The target is an HPt domain-containing protein from a Planctomycetota bacterium.

Target sequence: MGEDNRNPQEPIGSELVREDASFADIVVQFVEGLDGRLARMEEAMRAGDFEALRVAAHQLKGTGAGYGYPVLTERARELEQFAKSRTLDECANALAELKETCERVVVDANQ

Starting nanobody, numbered sequentially along its chain: QVQLVESGGGLVQPGGRLRLSCAASGFTFIIESIQWYRQSPGTERELVAAIFIIGGGTDYGDSVKGRFTISRDNAKTTVYLEMNSLKPEDTATYYCSADINGVFYWGRGTQVTVSS

Every structure here is a prediction, and every binding outcome is inferred from those structures rather than measured.

The first mutant changes Ile30 to Pro and Glu32 to Asp in the binder's CDR1. Ile30 rests against target Ile26, while Glu32 forms a salt bridge with target Arg37 and touches Tyr67. The pair ranks better and becomes the parent, the design on which further changes are made. Pro30 only grazes target Gln29, but Asp32 keeps the bridge, meets Thr63 and hydrogen-bonds to Tyr67. Binder Asp99 also gains contact with target Gln59. Asp32 may contribute more, though this mutant cannot separate the changes.

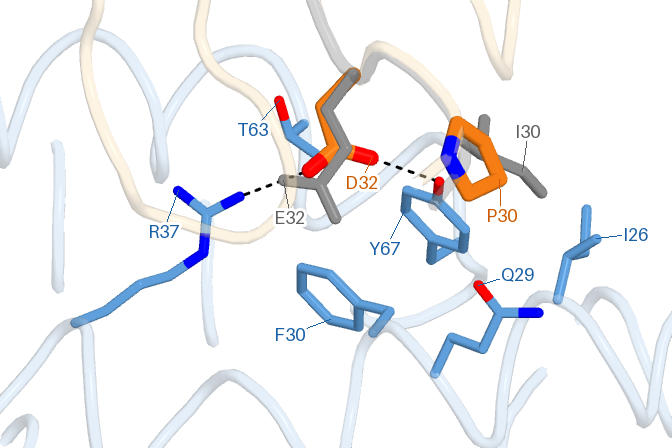
Ile30 to Pro and Glu32 to Asp near target Ile26, Arg37 and Tyr67, with old side chains gray, new ones orange and target residues blue. Dashes in these pictures mark polar contacts in a single prediction; a bond that most other predictions lack is treated as absent in the text.

In CDR2, Ile54 to Phe is combined with Asp59 to Trp. Ile54 lies against target Ile26, Gly66 and Tyr67, and Asp59 bonds to target His58 and Lys61. This mutant ranks far worse. The nanobody docks differently, with Phe54 at target Arg40 and Gln59, and Trp59 at Gln29. The original site may not accommodate the added bulk.

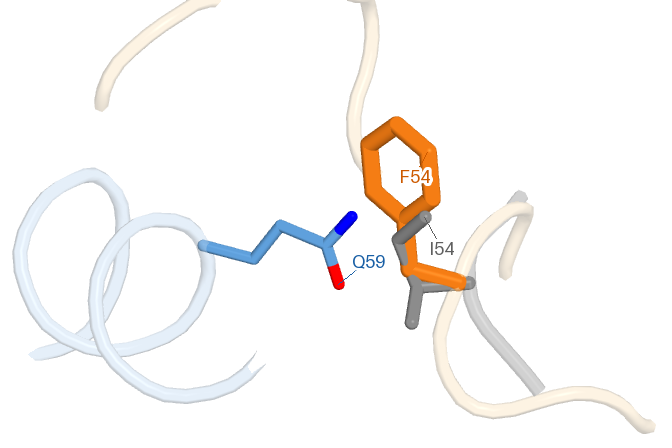
Ile54 to Phe near target Gln59, with the old binder overlaid on the new pose.

Asp32 to Tyr and Asp59 to Ser replace the binder's partners for target Arg37 and Lys61. Together they are predicted to be severely damaging. No reliable binding position emerges, plausibly because neither replacement can form a salt bridge.

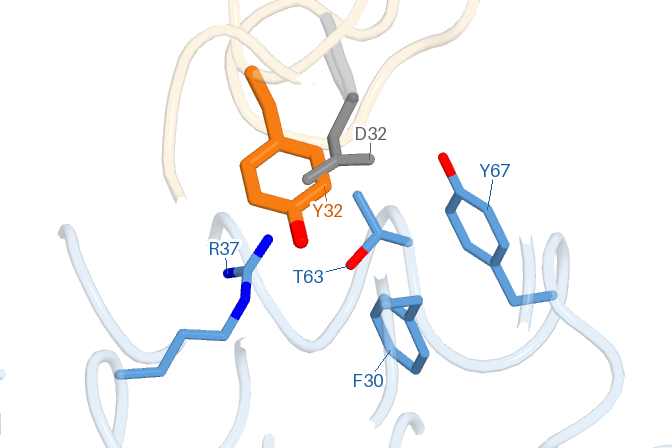
Asp32 to Tyr near target Arg37, Thr63 and Tyr67.

The next changes are Ser33 to Asn in CDR1 and Asn101 to Glu in CDR3. Ser33 hydrogen-bonds to target Gln59, while Asn101 skims the helix running from Gln29 to Arg40. The result ranks far below the parent. Asn33 bonds to target Thr63 instead, and Glu101 stays peripheral. Binder Gln35 and Asp59 lose their hydrogen bonds to target Gln59 and His58, suggesting a disturbance of the surrounding polar network.

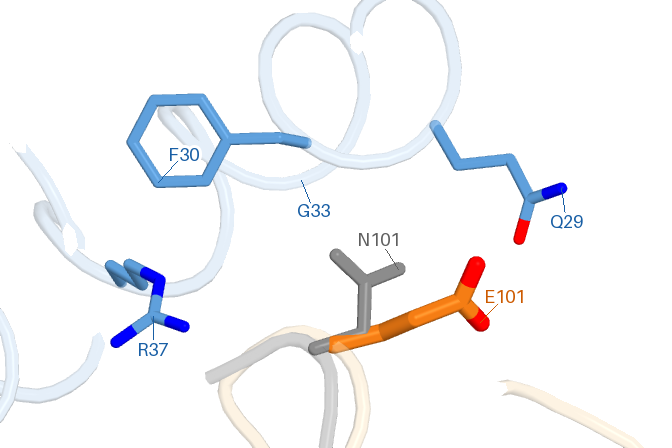
Asn101 to Glu near target Gln29, Gly33 and Arg37.

Asp32, which engages target Arg37, Thr63 and Tyr67, is returned to Glu while Pro30 stays. The reversion ranks far worse. The salt bridge survives, but the Thr63 contact and Tyr67 hydrogen bond disappear, and binder Asp99 and Trp106 lose touch with target Gln59 and Val55. Charge alone evidently does not account for the preference for Asp in this parent.

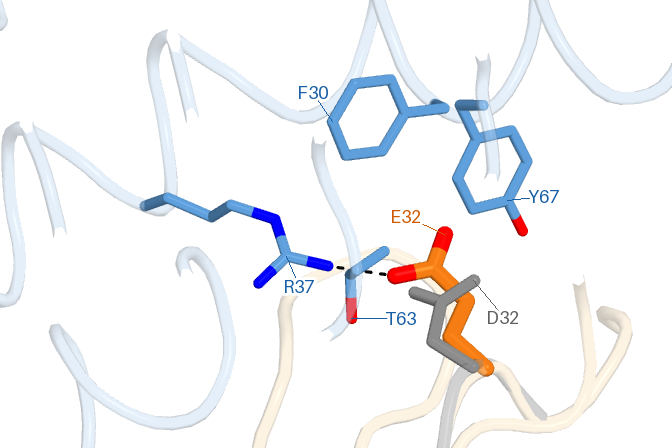
Asp32 to Glu near target Arg37, Thr63 and Tyr67.

In CDR3, Gly102 to Trp accompanies Val103 to Asp. The Gly102 backbone hydrogen-bonds to target Arg40, which Val103 brushes. The prediction is one of heavy damage, with no dependable docking. A large ring may not fit where glycine approaches the target, although Asp103 could share the blame.

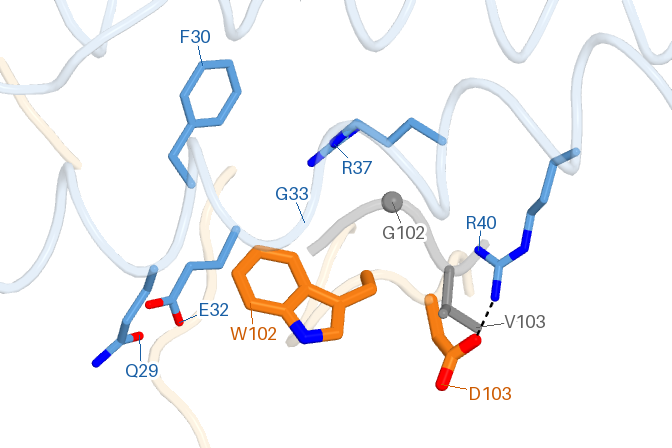
Gly102 to Trp and Val103 to Asp near target Gly33, Arg37 and Arg40.

Phe52 to Ser changes a CDR2 residue that covers target Gly62. This mutant ranks far worse, and its placement on the target becomes uncertain. Glycine leaves an exposed patch on a helix, which a ring can cover and a small serine probably cannot.

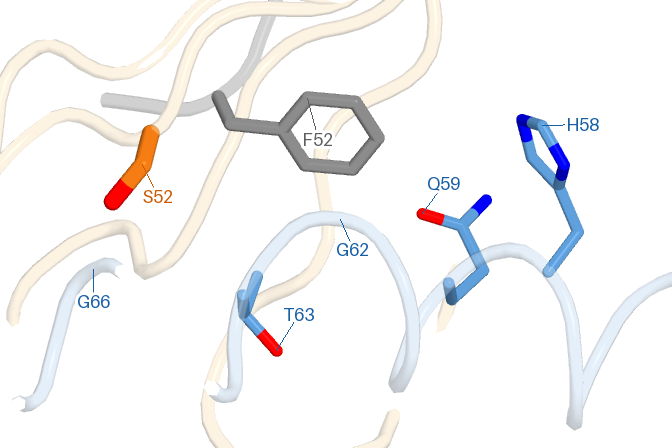
Phe52 to Ser near target His58, Gly62 and Thr63.

Phe52 to Val is then paired with Asp99 to Asn, altering both the cover over target Gly62 and a CDR3 salt bridge to Arg37. The combination is predicted to be highly damaging. Again no convincing complex forms, and the smaller side chain, the lost charge or both could be responsible.

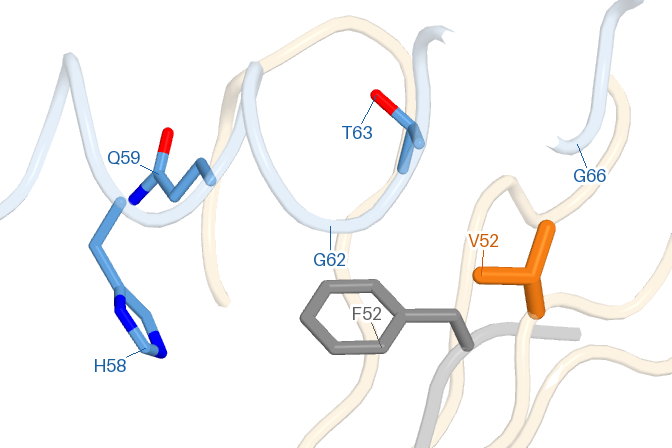
Phe52 to Val near target Gln59, Gly62 and Thr63.

Phe104 to Asn changes a CDR3 residue lying against target Ala56 and Gln59. It is predicted to be advantageous and is carried forward. Asn104 hydrogen-bonds to target Gln59, binder Ser33 gives up its own bond to that residue, and binder Phe52 gains contact with it. A small polar group appears to suit this glutamine better than a hydrophobic ring does.

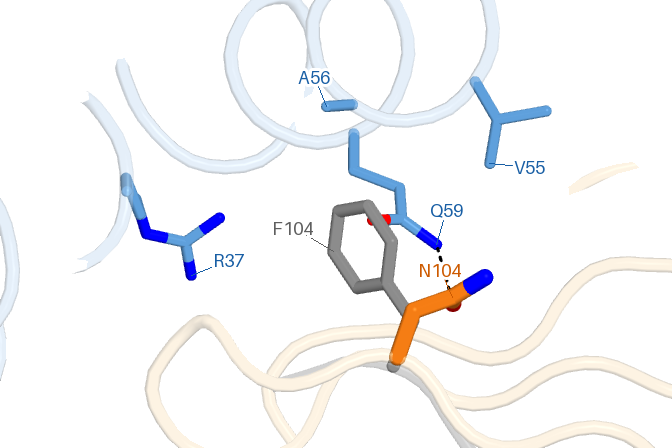
Phe104 to Asn near target Val55, Ala56 and Gln59.

In this new parent, Asp32 still contacts target Arg37, Thr63 and Tyr67, and it is changed to Gln. The change is predicted to be tolerated, ranking about level, so Asp stays. Gln32 hydrogen-bonds to Arg37 and touches Tyr67, while binder Asn101 settles against target Gly33. A neutral partner for Arg37 can apparently serve here. Since Gln is as long as Glu, length alone does not explain the earlier reversion, though the parents differ.

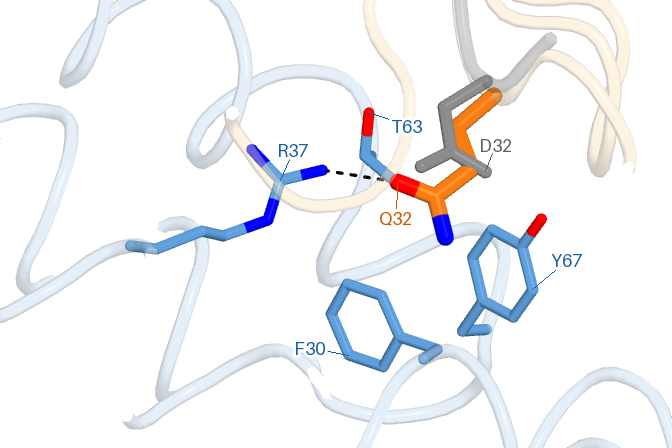
Asp32 to Gln near target Arg37, Thr63 and Tyr67.

Asp59 to Asn and Asn104 to Ser alter the binder's bonds to target His58 and Lys61, and to Gln59, respectively. The mutant ranks far worse. Ser104 still bonds to target Gln59, whereas Asn59 only grazes His58 and Lys61. The missing carboxylate is the likelier cause, but it is not tested alone.

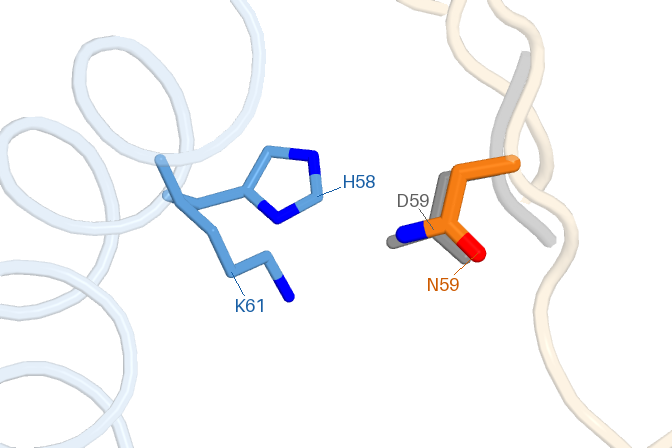
Asp59 to Asn near target His58 and Lys61.

Gln35, a CDR1 residue that touches and hydrogen-bonds to target Gln59, is changed to His. This ranks worse. The contact remains without the hydrogen bond, perhaps because a rigid ring cannot orient its polar atoms as the flexible amide does.

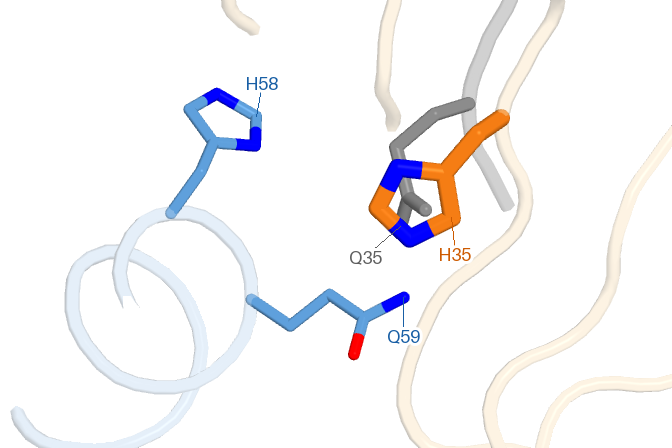
Gln35 to His near target His58 and Gln59.

Asp99 to Ser changes a residue that pairs with target Arg37 and leans against Gln59. On its own, it is predicted to be severely damaging. Ser99 still touches Gln59 but loses the salt bridge, and binder Phe52 trades contact with target Gln59 for His58. The charge pair seems important even with binder Asp32 serving the same arginine.

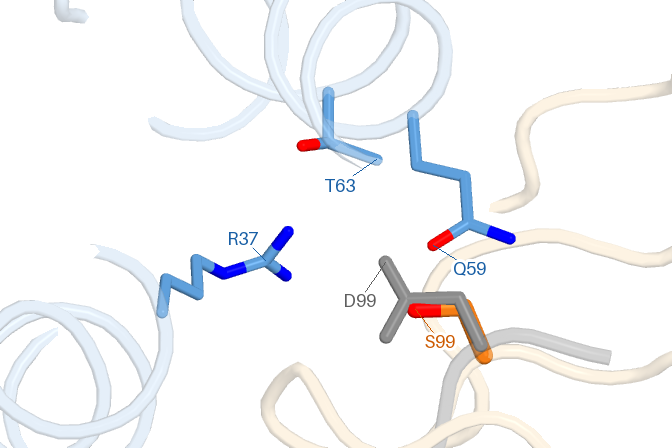
Asp99 to Ser near target Arg37, Gln59 and Thr63.

Phe52, now against target Gln59 and Gly62, is changed to Ile. The mutant falls far below the parent in rank. Ile52 reaches Gly62 and Thr63 but not Gln59, and binder Asp59 loses its bond to target His58. Hydrophobicity seems insufficient here without a broad, flat ring.

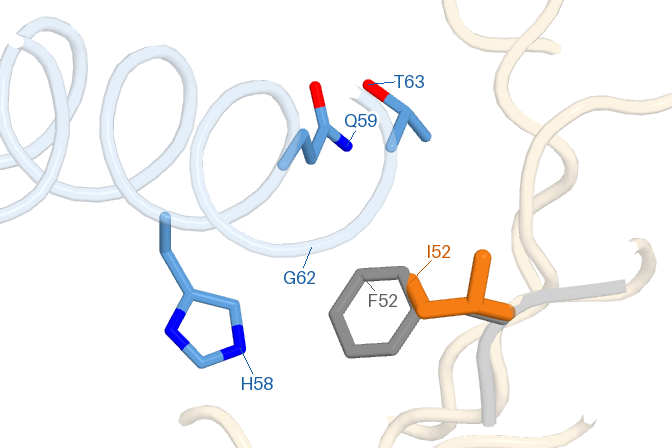
Phe52 to Ile near target Gln59, Gly62 and Thr63.

Gly102, whose backbone bonds to target Arg40, is changed to Glu. This ranks far worse. Despite the nearby target arginines, no trustworthy complex is predicted. The loop may need glycine's small size or its unusual backbone freedom.

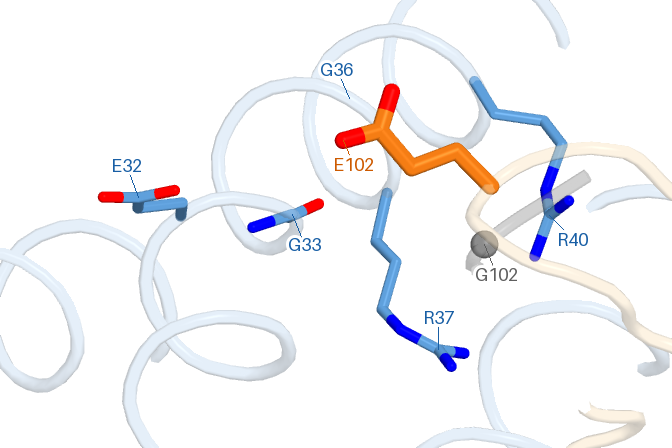
Gly102 to Glu near target Gly33, Arg37 and Arg40.

Phe29 to Lys in CDR1 is combined with Phe52 to Trp. Phe29 only brushes target Gln29, while Phe52 covers Gln59 and Gly62. The pair ranks better and is kept. Lys29 makes no lasting contact, but Trp52 spreads over target His58, Gly62 and Thr63, hydrogen-bonding to Thr63 and the Gln59 backbone. Binder Pro30 and Asp32 also gain contact with target Gln29 and Tyr67. The larger ring and its polar NH offer the likeliest explanation, although neither change is isolated.

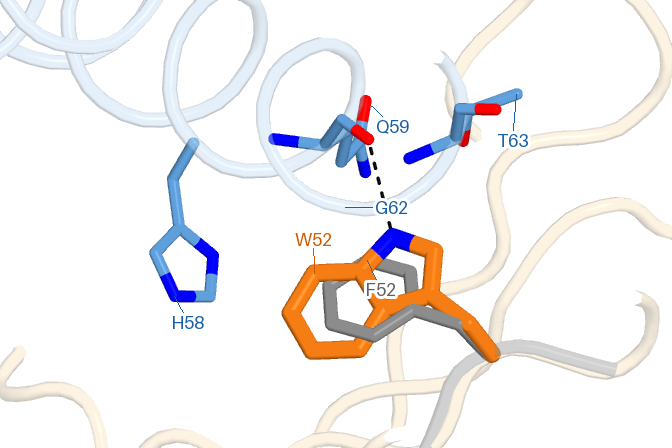
Phe52 to Trp near target His58, Gln59, Gly62 and Thr63.

This mutant is the best design overall, ranking far better than the start with a confidently predicted interface. It carries Phe29 to Lys, Ile30 to Pro, Glu32 to Asp, Phe52 to Trp and Phe104 to Asn.

Final sequence: QVQLVESGGGLVQPGGRLRLSCAASGFTKPIDSIQWYRQSPGTERELVAAIWIIGGGTDYGDSVKGRFTISRDNAKTTVYLEMNSLKPEDTATYYCSADINGVNYWGRGTQVTVSS

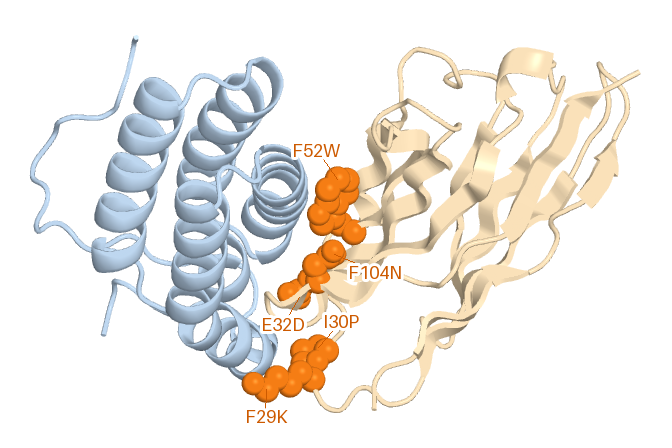
The final complex, with the target pale blue, the binder pale orange and side chains that differ from the start as orange spheres.

For this target, the predictions favor a large aromatic residue at binder position 52, covering target Gly62 and its neighbors, with Trp in the best design. Target Arg37 is best served by Asp99 together with Asp32, though Gln is tolerated at 32. Target Gln59 favors the hydrogen-bonding amides of binder Gln35 and Asn104, and target Arg40 meets the backbone of Gly102. Binder Asp59 at target His58 and Ile54 at Ile26, Gly66 and Tyr67 look worth keeping, although they were changed only in pairs. The untested framework residues Tyr37, Glu44, Arg45 and Leu47 extend the interface to target Val55, Arg86, Glu51, Arg54 and His58. The predictions argue against small or aliphatic side chains at binder position 52, Glu at 32, His at 35, replacing Gly102, and removing the negative charge at 99 or, less certainly, at 59.